Client: How does a small protein grip a surface that mixes exposed aromatic rings, charged side chains and glycine-rich loops offering mostly backbone? My target is pyruvate synthase, possibly a single domain of it, from unclassified Candidatus Bathyarchaeota.

The target sequence: MMWEIFWLGRAGQGVITASRLLASAALLEGKHVQAFPQFGAERLGAPVKGYTRISETPIEIHSAISKPDAAVIMDVSLLRGLVQSGNLPKAKLTVVNHGGDEELAKAVRRVNPKVWAVNATGISMGIFQRVIVNTPMVGALIKAMPIVSLESIEKAVLNRFPGAIGEKNVEAVRKAYESAEEVVL

The starting 71-residue minibinder: MFWLADVDEDDLIFILETPKGKKPSEKVIKKLKKLYRKYKDLVDKGASDEAIQEVVQQINNFMYRYIESNN

Predicted starting complex, target first:
Amino acid sequence: MMWEIFWLGRAGQGVITASRLLASAALLEGKHVQAFPQFGAERLGAPVKGYTRISETPIEIHSAISKPDAAVIMDVSLLRGLVQSGNLPKAKLTVVNHGGDEELAKAVRRVNPKVWAVNATGISMGIFQRVIVNTPMVGALIKAMPIVSLESIEKAVLNRFPGAIGEKNVEAVRKAYESAEEVVL
Amino acid sequence: MFWLADVDEDDLIFILETPKGKKPSEKVIKKLKKLYRKYKDLVDKGASDEAIQEVVQQINNFMYRYIESNN
């Protein structure tokens, strides 16, 4: 069994950190992983793209991910842009940081059959008094697609962010896990 | 900004380590750190976009070649 995850965000939103956190949690469960950025001819100012590959068996593949199992979108404006341009990757589901834009969800459903939403911005403002969305988005992902346990994510977060900051990030992951919902149209 | 703006040296080592199932050699780590520090220095000095992108490409190529290698 292999899972392939696509991560999309803006610089400063911690896209590679999210990719690494999921991979680290899978390592804790004895799985095989890859976590890597989009390599290639990136332009200055382009959105940041990351990938996580997880398998129960050794990973022999080194190719890019073209049809991910999930697309995790940290910024709703990037999702709108992909939908409008026809460039949203085909995936089994989309997990997006937004507060209930039904029109956007309908448009995404034309490409990806399932849409999950979480207000990661709202959660992060409540916990950090700042916008820190990467860790709650990991929580929303594993709710929608339970690749690893919530406990493994929490351990990976504490290893990465020790002390009070780590505890706040665990709270953010838990709240996103609890509040993430499939958008029913 | 490039994908490197949000990462530190440990993130880069992790990216190389996990496809191999082992840590890179000290020689590989030293080369990677040298390239990353060149990138950071150029950014801190306000170097041109072209100069920064060239170093980013060097880092991308180094990491990609390492991941593709059988070592």

Consultant: It has to cover nonpolar patches while leaving polar groups with a partner or access to water. All the structures and binding outcomes we discuss are computed, and none is measured.

Client: What about I15K/M63D? Binder I15, in helix 1, rests on target F36 and P37, and binder M63, in helix 3, on target F39.

Consultant: Computed binding goes down sharply, and no reliable bound arrangement emerges. Both edits put charge against nonpolar rings, which probably costs hydration, but their effects cannot be separated.

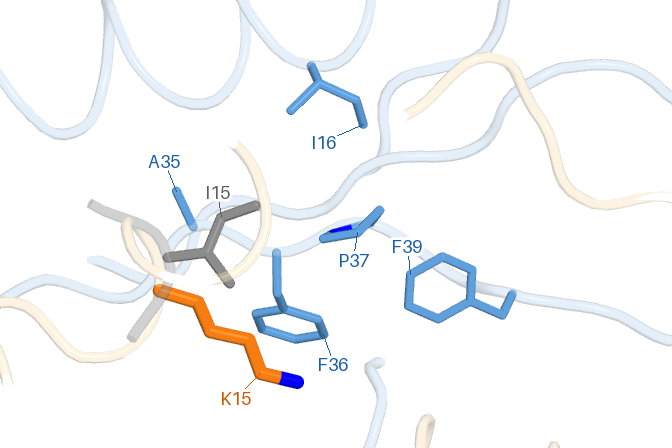
Binder edit I15K, with the old side chain gray, the new one orange, and target residues including F36 and P37 blue. Throughout, dashed lines are the polar contacts of just the one model drawn; the text counts only contacts that most of the models share.

Client: And F14Y/Q57H? Binder F14 lies against target R20, A23, L27 and A35, while binder Q57 only grazes target G40.

Consultant: This variant is a far poorer predicted binder, with no dependable placement. Tyrosine's hydroxyl may suit that largely nonpolar patch badly, though the histidine could also contribute.

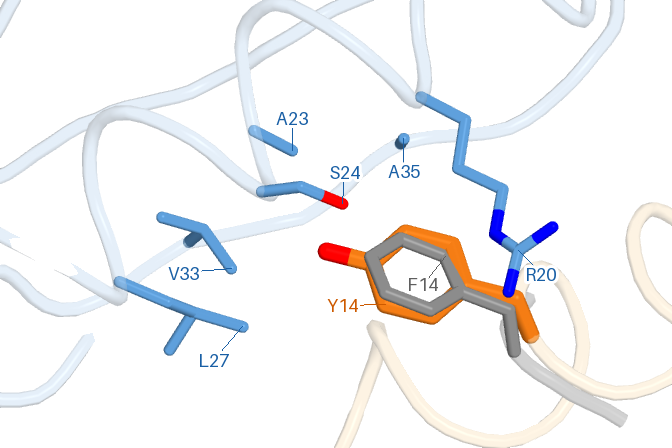
F14Y among target R20, A23, L27 and A35.

Client: What does I15E do alone, at the contact with target F36 and P37?

Consultant: It is expected to reduce affinity greatly, and the complex becomes uncertain. A carboxylate likely loses water there without gaining a partner. The starting design remains the current lead.

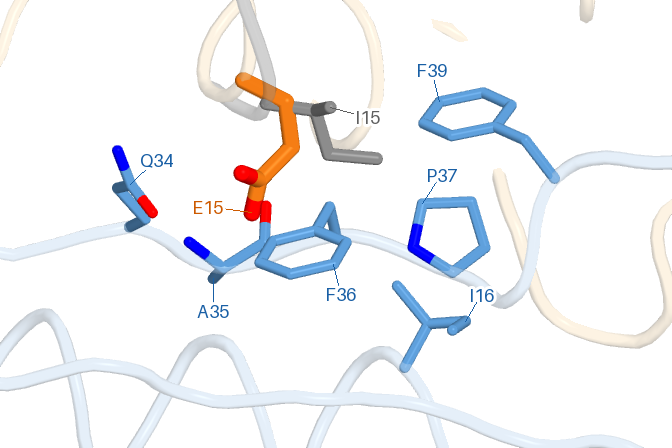
I15E overlaid on the earlier design's pose, near target F36 and P37.

Client: How about Y64Q? Binder Y64 leans on target F39.

Consultant: It is computed to be favorable and becomes the current lead. Glutamine still touches target F39, so this contact does not require an aromatic ring. The contacts alone do not explain the gain.

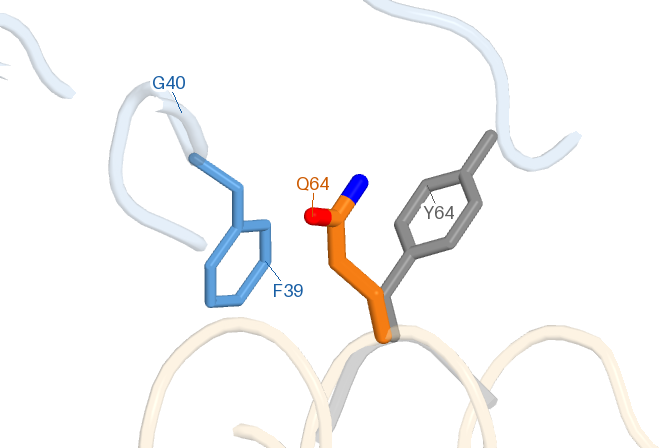
Y64Q beside target F39 and G40.

Client: What about adding P19L/Q53M? Binder P19 touches target Q34, and binder Q53 hydrogen-bonds to the backbone of target E42.

Consultant: Computed binding goes up, and both edits carry forward. Leucine reaches target Q34, F36 and F39, and its backbone hydrogen-bonds to target H62. Methionine trades the hydrogen bond for packing against target E42. Binder T18 also gains contact with target Q34 and a hydrogen bond to the backbone of target A35. Helix 1 may sit more snugly, but neither edit can take sole credit.

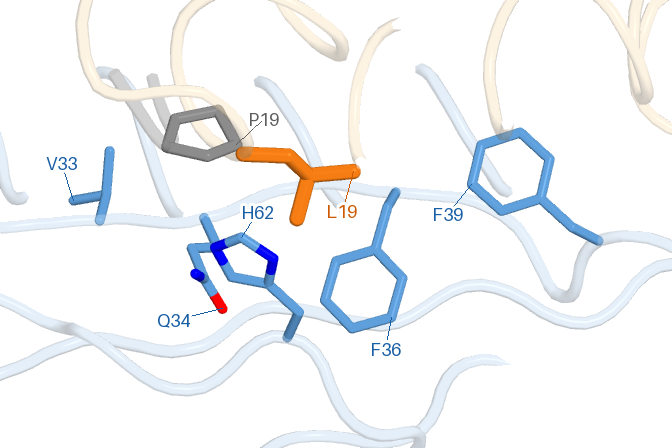
P19L with target Q34, F36, F39 and H62.

Client: And D11T/I15L? Binder D11 forms a salt bridge with target R20, and binder I15 covers target F36 and P37.

Consultant: The pair is computed to be strongly unfavorable, leaving no trustworthy docking. Threonine lacks the charge for a salt bridge, and leucine branches differently from isoleucine. Either could be responsible.

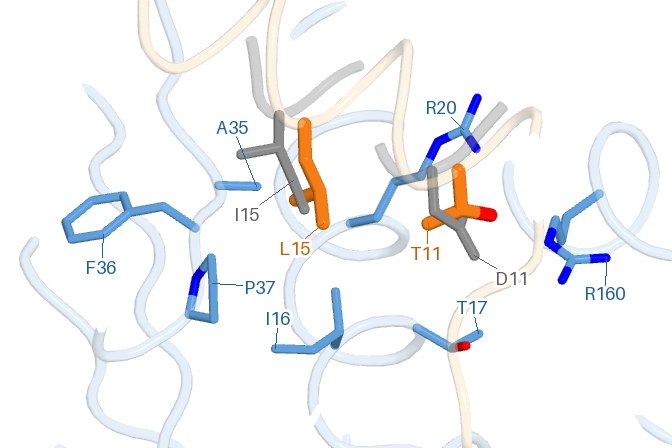
D11T/I15L overlaid on the earlier design's pose, near target R20, F36 and P37.

Client: What happens with D11E/V56E? That changes the partner of target R20 along with binder V56, which sits against target E42.

Consultant: Computed binding falls steeply, and the binder's position is unresolved. Binder E56 may repel target E42, while the longer acid at position 11 may misalign the salt bridge despite keeping its charge.

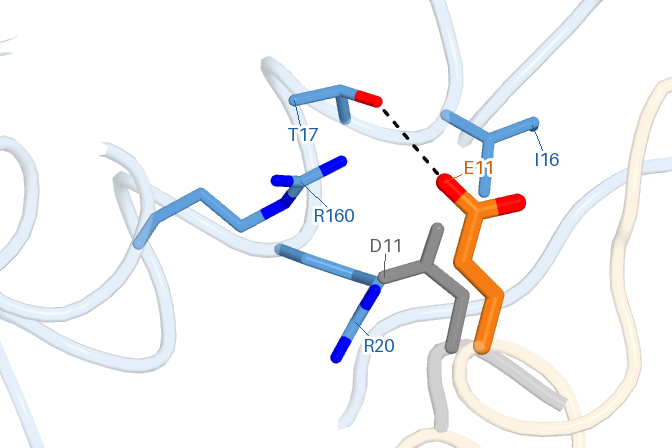
D11E near target I16, T17, R20 and R160.

Client: And F14Y/V56T, where the old side chains meet the patch around target L27 and target E42, respectively?

Consultant: It is a much poorer predicted binder, without a credible complex. Both variants containing F14Y fare badly, which casts suspicion on the hydroxyl, but neither isolates it.

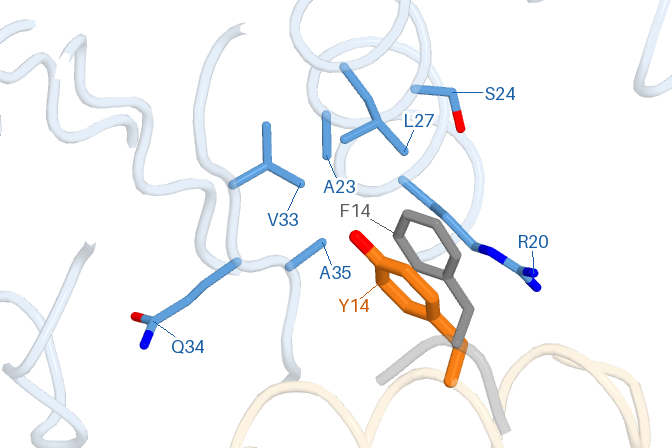
F14Y facing target R20, A23, L27 and A35.

Client: What about N60L? In the current lead, binder N60 hydrogen-bonds to target E42.

Consultant: It is expected to reduce affinity. Leucine touches target F39 but gives up the hydrogen bond, and binder V56 and M63 lose contact with target E42 and F39, respectively. Binder D6 also shifts from target G14 to A11. The new packing apparently does not repay those losses.

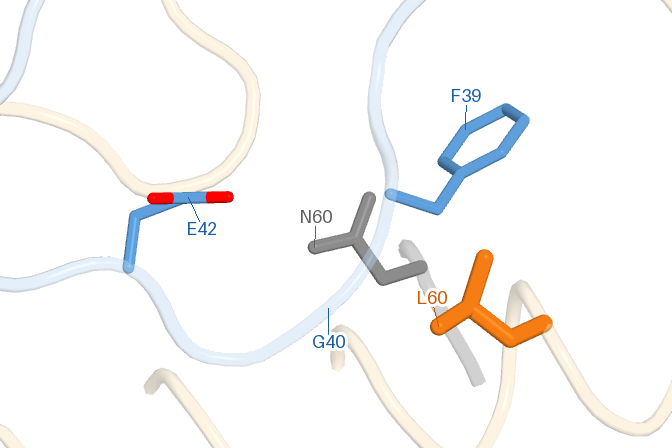
N60L beside target F39, G40 and E42.

Client: How does L19M/N60S fare? Binder L19 contacts target Q34, F36, F39 and H62, and binder N60 has that bond to target E42.

Consultant: It is expected to enhance affinity and becomes the current lead. Methionine keeps target Q34 and F36, leaves F39, and packs against H62 while retaining the backbone hydrogen bond. Serine touches target F39 and hydrogen-bonds to the backbone of target G40. Binder V56 moves from target E42 to A41, whose backbone now bonds with binder Q57. A small polar residue may let helix 3 fit this loop better, although the methionine may matter too.

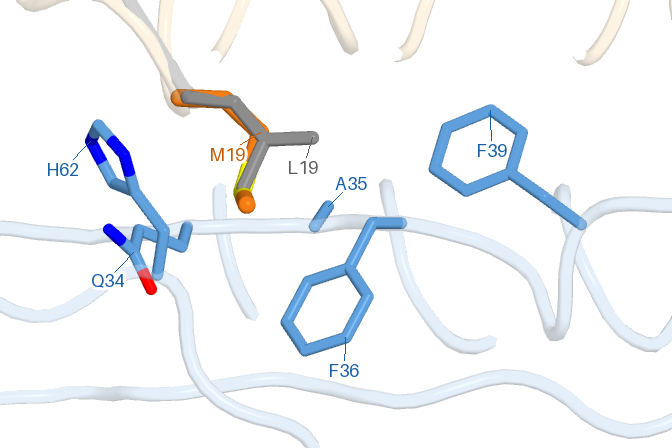
L19M with target Q34, F36, F39 and H62.

Client: And D6I? Binder D6, in a loop, touches target G12 and G14 and hydrogen-bonds to the G12 backbone.

Consultant: Computed binding drops a long way. Isoleucine finds target A11, I16 and V48, but the hydrogen bond disappears, and binder S60 loses target F39. This glycine-rich loop seems to prefer a polar partner to extra hydrocarbon.

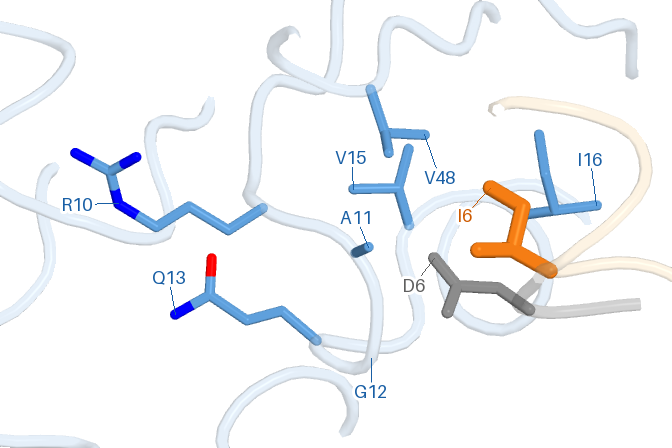
D6I among target A11, G12, I16 and V48.

Client: What of D6K/F14N, changing that same loop contact and the ring that lies on target A23 and L27?

Consultant: The variant is computed to be highly unfavorable, with no clear binding mode. Lysine cannot accept a hydrogen bond as aspartate does, and asparagine offers little nonpolar surface, so both sites plausibly suffer.

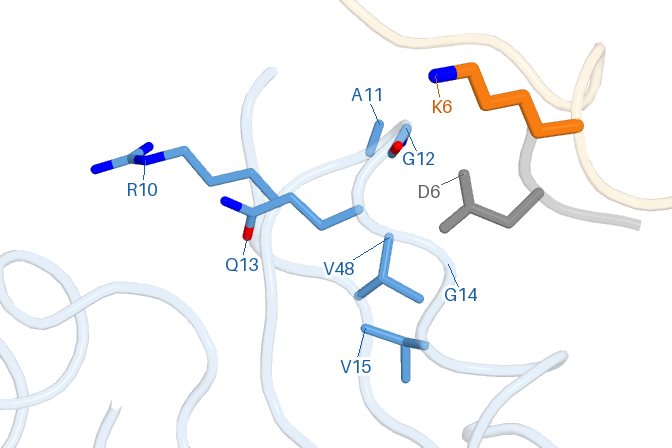
D6K overlaid on the earlier design's pose, near target G12, Q13 and G14.

Client: And A5D/I15M? Binder A5 just brushes target A11, and binder I15 rests on target F36 and P37.

Consultant: Computed binding is about the same, so the current lead stays. Methionine preserves the isoleucine's contacts. Binder D5 bonds to the backbone of target G12 as binder D6 loses that bond. Binder W3 gains target I16 and E42, while binder F14 loses target A35 and binder T18 loses target Q34. These exchanges may cancel out.

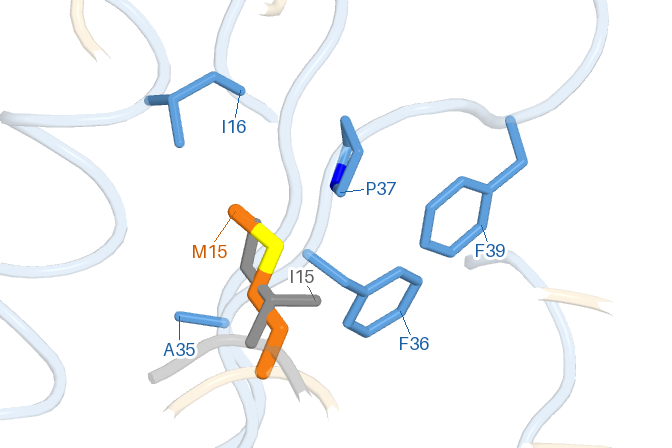
I15M beside target F36 and P37.

Client: What about V7I? Binder V7 touches target I16.

Consultant: Predicted affinity is essentially unchanged, and the edit is not kept. Isoleucine meets the same residue, so its extra carbon seems to add little.

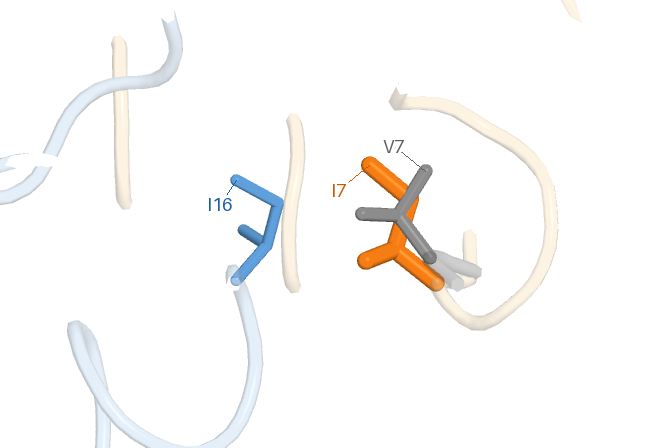
V7I next to target I16.

Client: And D6P/Q64I? Binder D6 bonds to the backbone of target G12, and binder Q64 lies on target F39.

Consultant: This is a far poorer predicted binder, and its placement is unreliable. Proline removes the hydrogen-bonding side chain and constrains the loop. That reading fits D6I, though Q64I may share the blame.

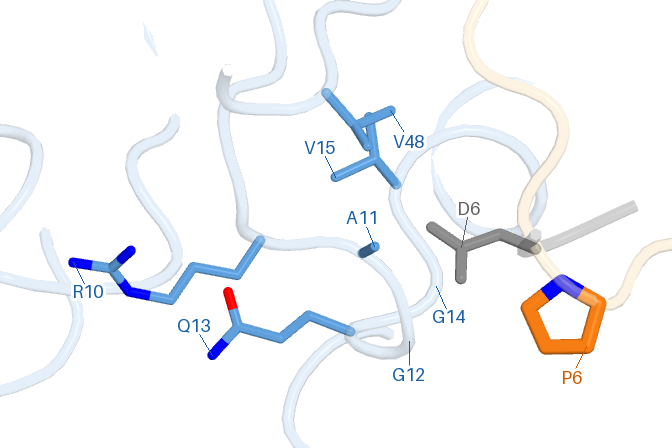
D6P overlaid on the earlier design's pose, near target A11, G12 and G14.

Client: How about I15P/M19A? Binder I15 covers target F36 and P37, and binder M19 meets target Q34, F36 and H62.

Consultant: It is expected to reduce affinity greatly. The binder shifts, proline keeps only target F36, and alanine makes no lasting contact. Binder W3 leaves target P37 and F39 for E42, and binder V7 leaves target I16 for P37. Proline probably distorts helix 1, while alanine is likely too short to reach.

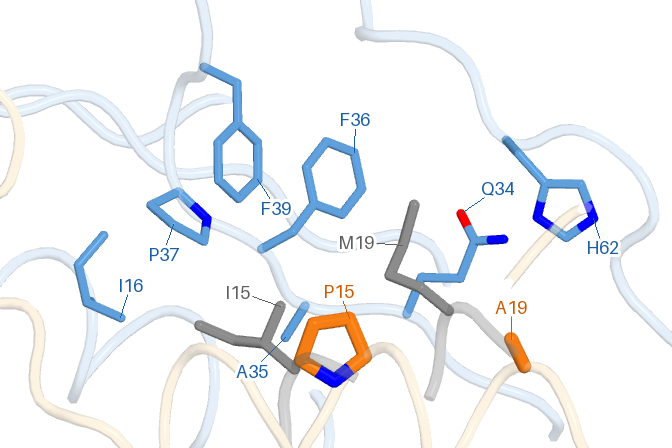
I15P/M19A with target Q34, F36, P37 and H62.

Client: And D8A/F14R? Binder D8 scarcely reaches target R160, while binder F14 lies against target R20, A23, L27 and A35.

Consultant: Computed binding goes down heavily, with no convincing complex. Arginine brings positive charge to a mostly nonpolar patch beside target R20, a likely cause, though D8A is not tested alone.

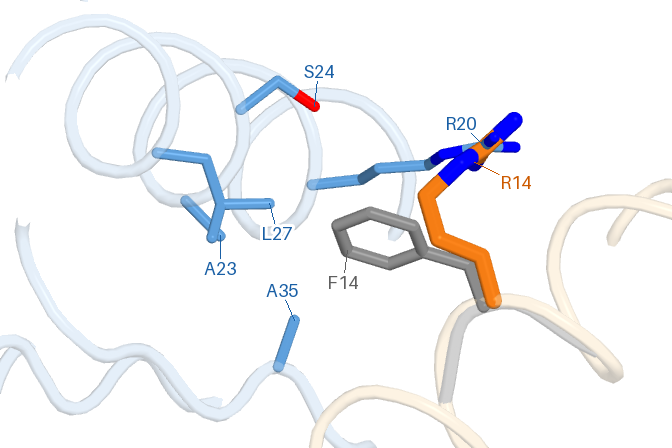
F14R overlaid on the earlier design's pose, near target R20, A23 and L27.

Client: Which design comes out best overall?

Consultant: The one carrying P19M/Q53M/N60S/Y64Q. It is a far better predicted binder than the start, with a confidently modelled interface.

Its sequence: MFWLADVDEDDLIFILETMKGKKPSEKVIKKLKKLYRKYKDLVDKGASDEAIMEVVQQISNFMQRYIESNN

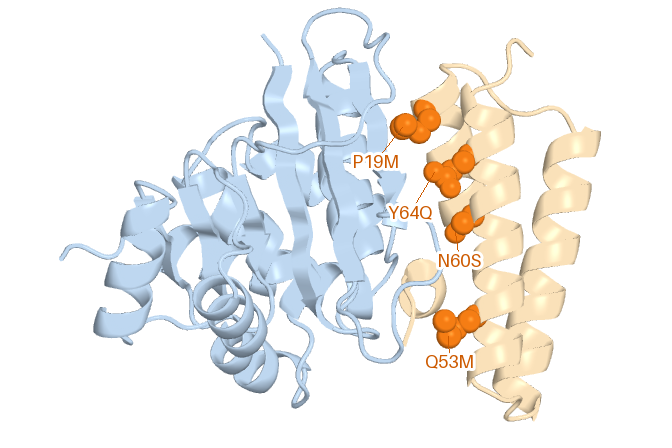
The whole final complex, with the target pale blue, the binder pale orange and the side chains that differ from the start as orange spheres.

Client: So what does this target want from a binder?

Consultant: The predictions favor keeping binder D6 for the backbone of target G12 and, on evidence from paired edits only, binder D11 for target R20 and binder F14 for the patch around target L27. Binder position 15 suits a nonpolar side chain, isoleucine or perhaps methionine, over target F36 and P37. Position 19 suits a long nonpolar one reaching target Q34, F36 and H62.

Along helix 3, they favor a combination in which binder M53 and V56 cover target A41, binder Q57 and a small polar S60 hydrogen-bond to the target's backbone, and binder M63, Q64 and I67 gather around target F39.

They disfavor charge at binder position 15, loss of the hydrogen-bonding side chain at 6, and leucine at 60. Less certainly, because those edits come in pairs, they also argue against polar groups at 14, proline at 15 and an acid at 56.